The target is 2-oxo-4-hydroxy-4-carboxy-5-ureidoimidazoline decarboxylase from Paenibacillus.

Target sequence: MITINELNEGTVETFVRHLGGVFEHSPWVAEQVWELRPFASAAELHERMMEQVYAASESQVLALFQAHPDLATRMQVTVFSAQEQRGAGLDQLTGEEYEAFASMNAQYVSKFGFPFIMAVTGCTKDDIAQAMRQRIDHDTEREWMQALREIARITRIRLGRIVTDRSQE

Starting binder: RERLSDEEARELRREFVRRYRRALRRLERSDNFNAEAEEKFEDIFYDAYFSLRKGRRDASAFSRTVRRYLSRFEDILPRR

The two are predicted to dock like this:
């Protein structure tokens, strides 16, 4: 872990190296908030990061969405995504389960133009499948905001595993 | 009527988000805070999110829209 004080006193290069992957393939979030240092806490840092995302252009937000991997993919994913999905058991699917997730992912992307995004920490594969079945019926604007809400949860969890508010240890 | 650049619009949206966050903290510290009030704040924010990205992007139209949404937060917050 790195302390909030070390991030505040460090370089942009160190800041982006530690935080640039918190938002999937979207280091611009970390790059933009570096200018707003110092941060009093990881929670404040996350709040400032989400301000950048909420203010960003539609095309930049869509790129952020589209950078996320499909859940339950057998393709290579980031270390963050691999750890999160393993915790939900998505690396242990039967062939039938895998095909069901692949079908739901394809339907979701066909409707919305971006992958299904969900904070899966603490969820089972059945919880995730149920959420996909429910969320496919949302209109596009509702689902866009849901994706942003899920990204806020994902990135808050990831940030909490990287940054500590304690200056000791 | 001059259109906002993409960067000007982004900066104005950032300011709106900050004002929303300040209003939310005021709500959280108030006697009016409950799940219903928080849900209303969230609904207003989501509506504003899309409204500030639609249509014409001149400065006066943007400012009117922002004032309208900020007024809706104030209607929920305690007076004074």
């Amino acid at each position: 872990m790195i302390t909030i004080n070390e991030l505040n006193e460090g370089t942009v290069e160190t800041f982006v190296r530690h935080l640039g992957g918190v938002f999937e393939h979207s280091p611009w979030v970390a790059e933009q908030v570096w200018e707003l240092r110092p941060f009093a806490s990881a929670a404040e840092l996350h709040e400032r990061m989400m301000e950048q995302v909420y203010a960003a252009s539609e095309s930049q937000v869509l790129a952020l969405f589209q950078a996320h991997p499909d859940l339950a993919t057998r393709m290579q994913v980031t270390v963050f995504s691999a750890q999160e999905q393993r915790g939900a058991g998505l690396d242990q699917l039967t062939g039938e389960e895998y095909e069901a997730f692949a079908s739901m992912n394809a339907q979701y992307v066909s409707k919305f133009g971006f992958p299904f995004i969900m904070a899966v920490t603490g969820c089972t594969k059945d919880d995730i499948a149920q959420a996909m079945r429910q969320r496919i019926d949302h209109d596009t604007e509702r689902e866009w905001m849901q994706a942003l809400r899920e990204i806020a949860r994902i990135t808050r969890i990831r940030l909490g595993r990287i940054v500590t508010d304690r200056s000791q240890e | 009527r001059e259109r906002l650049s993409d960067e000007e619009a982004r900066e104005l949206r950032r300011e709106f988000v900050r004002r929303y966050r300040r209003a939310l903290r005021r709500l959280e510290r108030s006697d009016n805070f409950n799940a219903e009030a928080e849900e209303k704040f969230e609904d207003i924010f989501y509506d504003a999110y899309f409204s500030l990205r639609k249509g014409r992007r001149d400065a006066s139209a943007f400012s009117r829209t922002v004032r309208r949404y900020l007024s809706r937060f104030e209607d929920i917050l305690p007076r004074r």

All structures and outcomes here were computed rather than measured, with each change judged by how convincing the predicted interface looked.

## Tyr49 to Phe

The first variant changed the binder's Tyr49 to Phe. The tyrosine had rested against the target's Tyr54, Trp144, Met145 and Leu148, and hydrogen-bonded to Trp144. The result was a large predicted loss, so the starting design remained the baseline. No reliable binding arrangement emerged. The missing hydroxyl may have mattered in this setting, but the cause was uncertain.

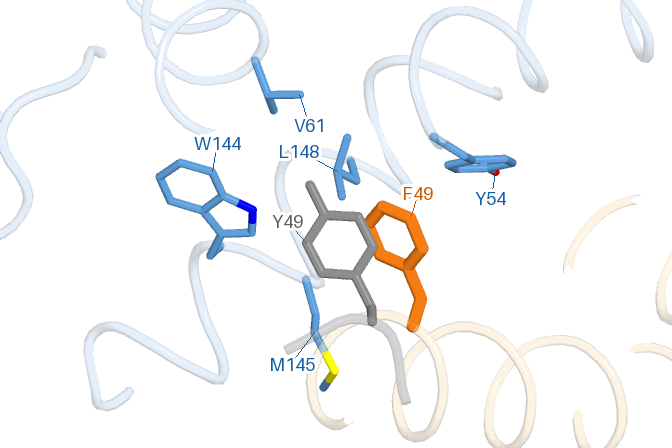
Tyr49 to Phe, with the old side chain gray, the new one orange, and target residues including Tyr54 and Trp144 blue. Dashes in these pictures mark polar contacts in a single prediction; the discussion ignores those that don't recur across predictions.

## Arg53 to Phe

Binder Arg53, which hydrogen-bonded to the backbone of the target's Tyr54 and Ala56, became Phe. This was expected to hurt, and was not kept. The ring lay against target Glu58 and Trp144 but could not donate hydrogen bonds, and binder Arg18 lost its salt bridge to target Glu51. A polar side chain probably suited this spot better.

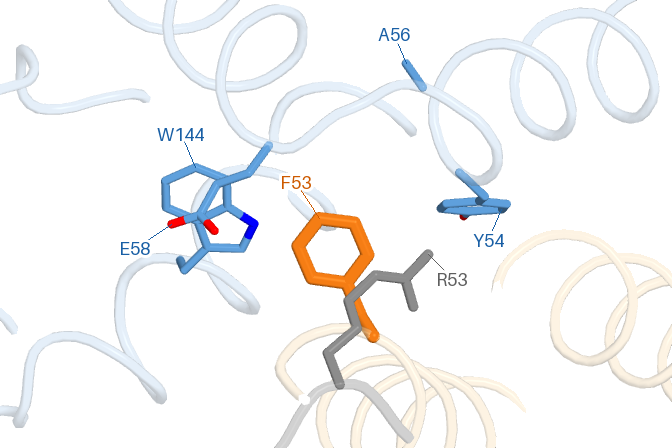
Arg53 to Phe near target Tyr54, Ala56, Glu58 and Trp144, with the old binder laid onto the new pose.

## Positions 21, 49 and 71

Three binder substitutions came together: Arg21 to Phe, Tyr49 to Leu and Ser71 to Arg. Arg21 had formed a salt bridge with target Glu47, Tyr49 sat among the target's hydrophobic residues, and Ser71 made no lasting contact. Predicted affinity rose, making this the new baseline.

The binder shifted. Phe21 covered the target's Glu47, Glu51 and Tyr54, Leu49 met Tyr54 and Met145, and Arg71 stayed clear. Binder Tyr46 gained a hydrogen bond to target Tyr54, and binder Asp43 a salt bridge to target Arg149. No single substitution could be credited, but the hydroxyl at 49 was evidently dispensable in this combination.

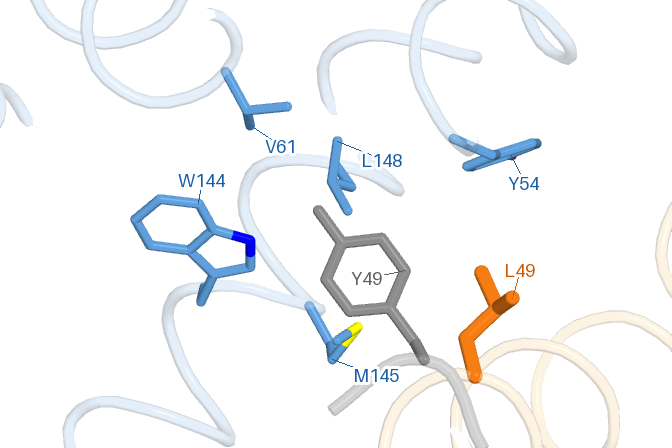
Tyr49 to Leu beside target Tyr54, Trp144, Met145 and Leu148.

## Arg53 to Asn

In the new baseline, binder Arg53 paired with target Glu58 and leaned on Met145. Changing it to Asn was predicted to be tolerated but brought no gain, so Arg stayed. Asn kept only the Met145 contact, suggesting that the salt bridge contributed little.

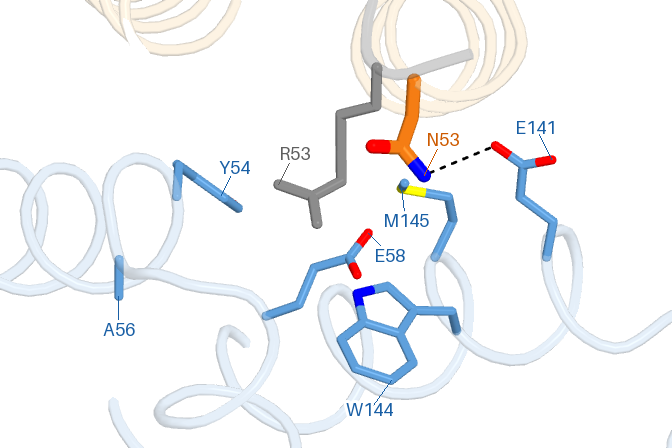
Arg53 to Asn near target Glu58 and Met145.

## Positions 25 and 54

This variant changed the binder's Arg25 to Phe and Lys54 to Glu. They had formed salt bridges with target Glu47 and Glu141, respectively. The pair was predicted to be severely damaging and was dropped. The complex could not be modelled with confidence. Losing both bridges while facing Glu141 with another acid was a plausible cause, though the two effects could not be separated.

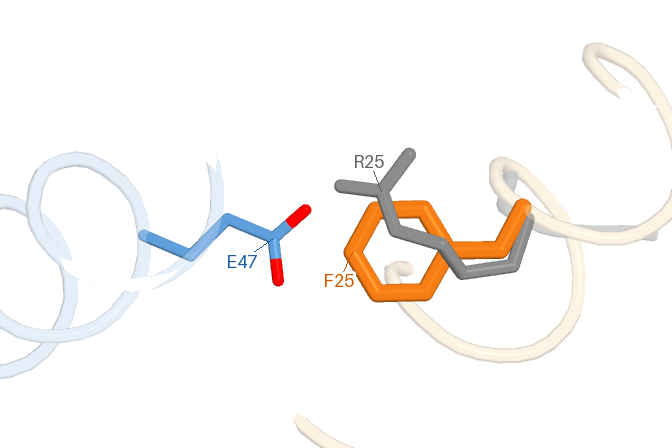
Arg25 to Phe near target Glu47, with the variant laid onto the earlier design's pose.

## Positions 14 and 39

Next came Arg14 to Ile and Glu39 to Lys in the binder. Arg14 had rested on target Ala55, while Glu39 only grazed target Arg149. Together they were predicted to boost binding, and both joined the baseline. Ile14 reached target Glu51 as well as Ala55, and binder Arg10 gained a hydrogen bond to target Gln52. Since Lys39 put a like charge near Arg149, the isoleucine seemed the likelier contributor, although neither was tested alone.

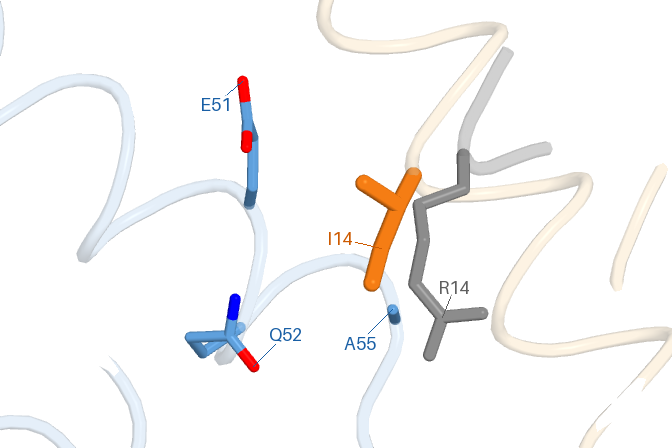
Arg14 to Ile beside target Glu51, Gln52 and Ala55.

## Phe50 to Met

Binder Phe50, lying against target Glu141 and Met145, was replaced by Met. This was expected to help and was carried forward. Methionine kept both contacts and added target Arg142, while binder Leu49 settled against Met145. A flexible chain probably followed this surface better than a rigid ring.

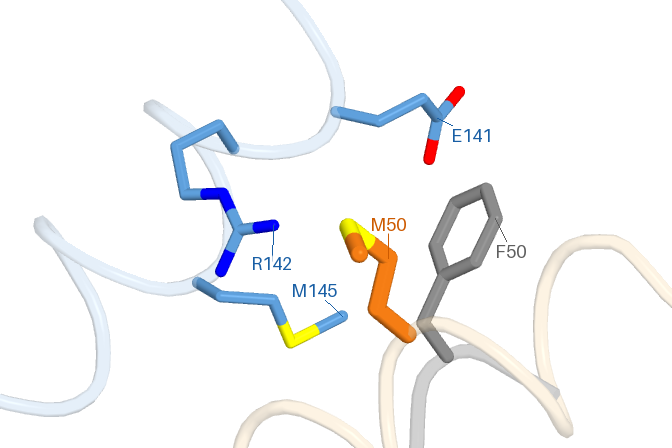
Phe50 to Met against target Glu141, Arg142 and Met145.

## Arg10 to Gln

The binder's Arg10 hydrogen-bonded to target Gln52 and touched Ala55. With Gln in its place, predicted affinity fell, and the baseline stood. Gln10 bonded to the Ala55 backbone instead, and binder Arg13 stopped packing on that alanine. Arginine's longer reach to Gln52 may have been the difference.

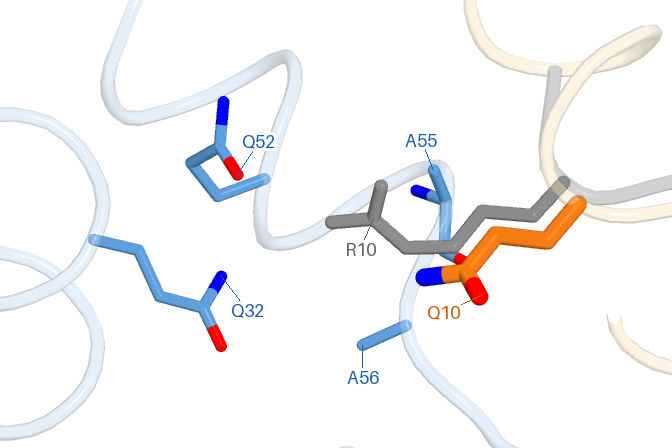
Arg10 to Gln near target Gln52 and Ala55.

## Positions 10 and 21

Arg10 to Gln was tried again, now with Phe21 to His. In the baseline, these binder residues touched the target's Gln52 and Ala55, and its Glu47 and Glu51, respectively. The variant gave a predicted loss and was set aside. His21 added a hydrogen bond to Glu51, but Gln10 again missed Gln52, and binder Arg13 lost hold of Ala55. Because Gln10 alone had been unfavorable, the histidine's own effect was unclear.

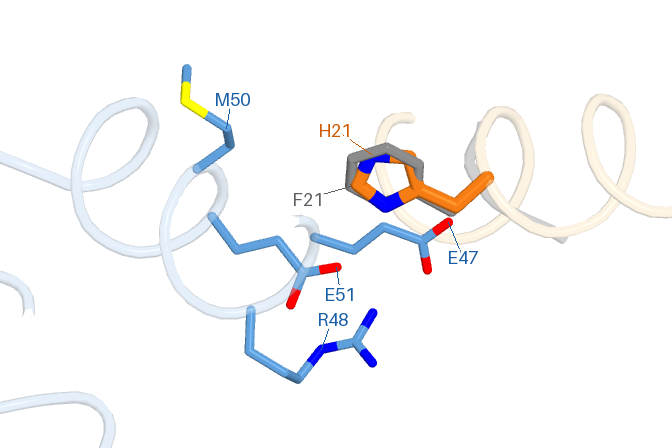
Phe21 to His beside target Glu47 and Glu51.

## Arg13 to Ile

Binder Arg13 lay on target Ala55 and hydrogen-bonded to its backbone. Substituting Ile was predicted to be advantageous, and this became the baseline. The hydrogen bond went, but the packing remained, and the binder's Ile14 and Lys54 picked up contacts with target Glu51 and Glu141, respectively. A compact hydrophobic group likely suited alanine's methyl better than a long, charged chain.

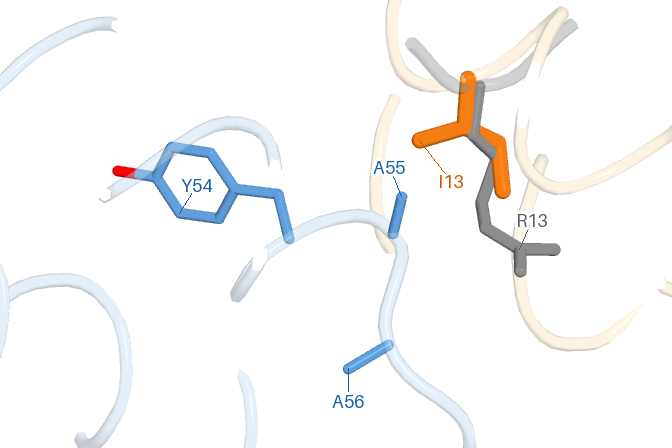
Arg13 to Ile next to target Ala55.

## Positions 17, 32 and 78

This variant combined the binder substitutions Val17 to Ala, Asn32 to Ser and Pro78 to Ala. Val17 had packed against target Glu51 and Tyr54, while the other two sat in loops without persistent target contacts. Predicted affinity held about level, and none was adopted. Ala17 only brushed its partners, but binder Ile13 and Phe21 both reached Tyr54, perhaps compensating.

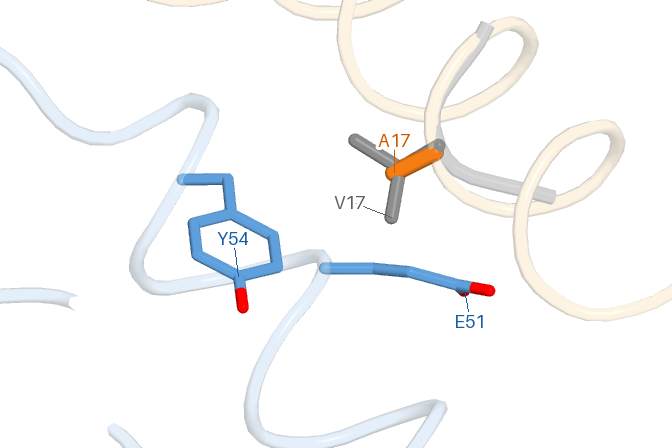
Val17 to Ala near target Glu51 and Tyr54.

## Positions 21 and 46

Here the binder's Phe21 went to Met and Tyr46 to Arg. Phe21 had covered target Glu47 and Glu51. Tyr46 had hydrogen-bonded to target Tyr54 and nestled against it, Met145, Leu148 and Arg149. The pair was predicted to diminish binding sharply and was discarded.

Met21 preserved the old contacts and added Tyr54, whereas Arg46 kept only Met145, and binder Asp43 lost its bridge to Arg149. That pointed to position 46, where a positive charge had entered a largely hydrophobic site beside a target arginine, though no variant isolated it.

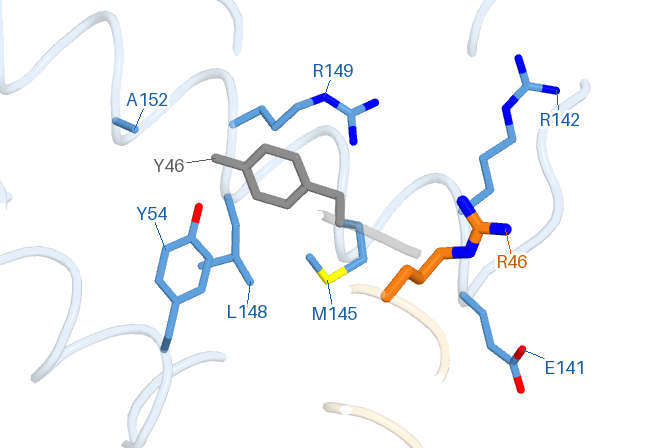
Tyr46 to Arg among target Tyr54, Met145, Leu148 and Arg149.

## Positions 14, 21 and 53

The binder received Ile14 to Val, Phe21 to Asn and Arg53 to Ile. On the target, Ile14 had touched Glu51 and Ala55, Phe21 had touched Glu47 and Glu51, and Arg53 had bonded to the Tyr54 and Ala56 backbone. The combination was expected to hurt, leaving the baseline unchanged. Val14 lost Ala55, Asn21 lost Glu51, and Ile53 made only glancing contacts. Smaller side chains apparently thinned the interface in all three places.

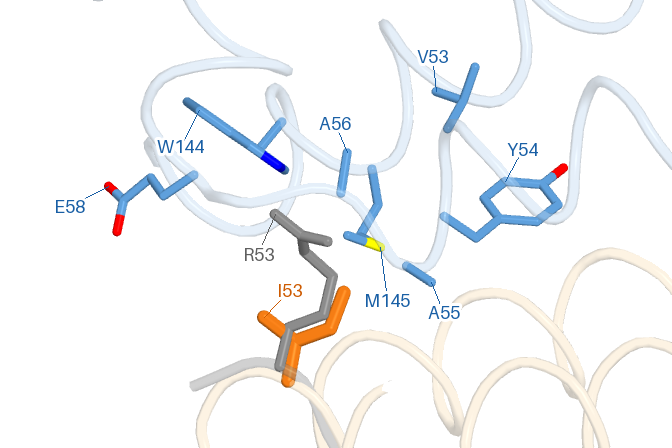
Arg53 to Ile near target Tyr54, Ala56 and Met145.

## Leu77 to Val

Binder Leu77, a loop residue with no stable target contact, became Val. The substitution was predicted to be neutral and was not retained. Valine also stayed off the interface, which probably explained the result.

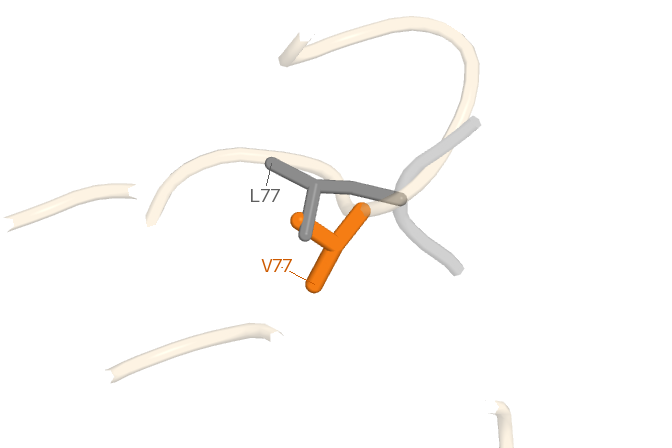
Leu77 to Val, with no target residue close enough to draw.

## Positions 10, 25 and 50

This variant changed the binder's Arg10 to Ser, Arg25 to His and Met50 to Val. Their main target partners had been Gln52, Glu47, and Glu141 with Met145, respectively. Predicted affinity dropped, so the baseline was kept. Ser10 bonded to the target's Ala55 backbone instead of Gln52, His25 reduced a salt bridge to a hydrogen bond, and Val50 kept both partners. The shorter polar residues may have been responsible, but the effects were entangled.

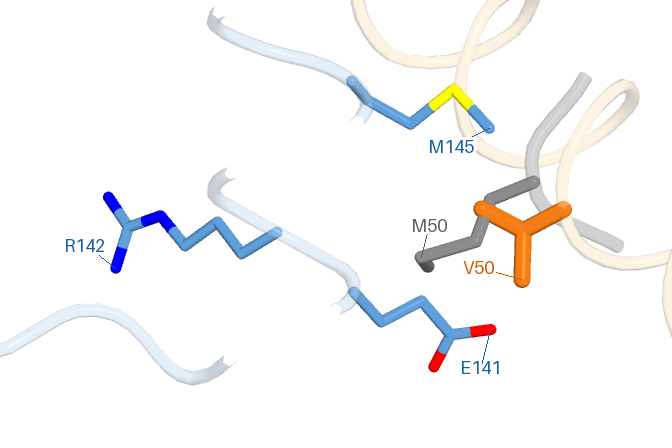
Met50 to Val near target Glu141 and Met145.

## What this target wants

The best design was the baseline reached with Arg13 to Ile, a large predicted gain over the start with a confidently modelled interface. It also carried Arg14 to Ile, Arg21 to Phe, Glu39 to Lys, Tyr49 to Leu, Phe50 to Met and Ser71 to Arg.

Final binder: RERLSDEEARELIIEFVRRYFRALRRLERSDNFNAEAEKKFEDIFYDALMSLRKGRRDASAFSRTVRRYLRRFEDILPRR

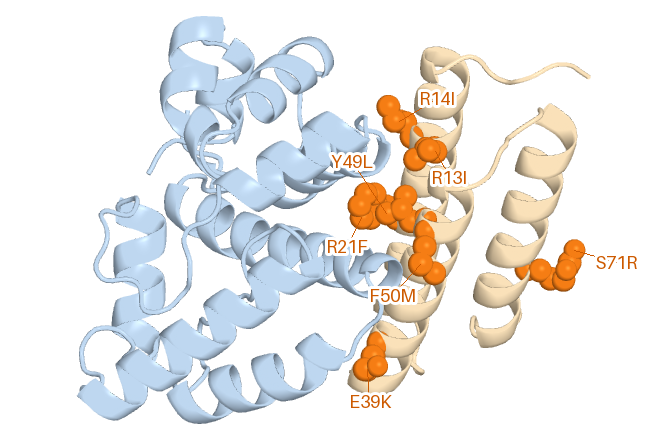
The final complex, with the target pale blue, the binder pale orange and side chains that differ from the start as orange spheres.

The predictions favored a hydrophobic center built on two binder helices. On the first, Ile13, Ile14 and Phe21 covered the target's surface from Glu47 to Ala55, with Val17 apparently able to shrink. On the second, Tyr46, Leu49 and flexible Met50 met the patch around target Tyr54 and Met145.

Around that center, they favored long, polar binder residues: Arg10 for target Gln52, Arg25 for Glu47, Lys54 for Glu141, and Arg or Asn at 53. Binder Arg18, Glu42 and Asp43 added salt bridges to target Glu51, Arg153 and Arg149, but were never varied.

The predictions argued against shortening binder Arg10, placing a hydrophobic residue at 53, or simply removing the hydroxyl from the original Tyr49. From combined substitutions only, they also warned against a positive charge at 46 and against giving up the salt bridges at 25 and 54.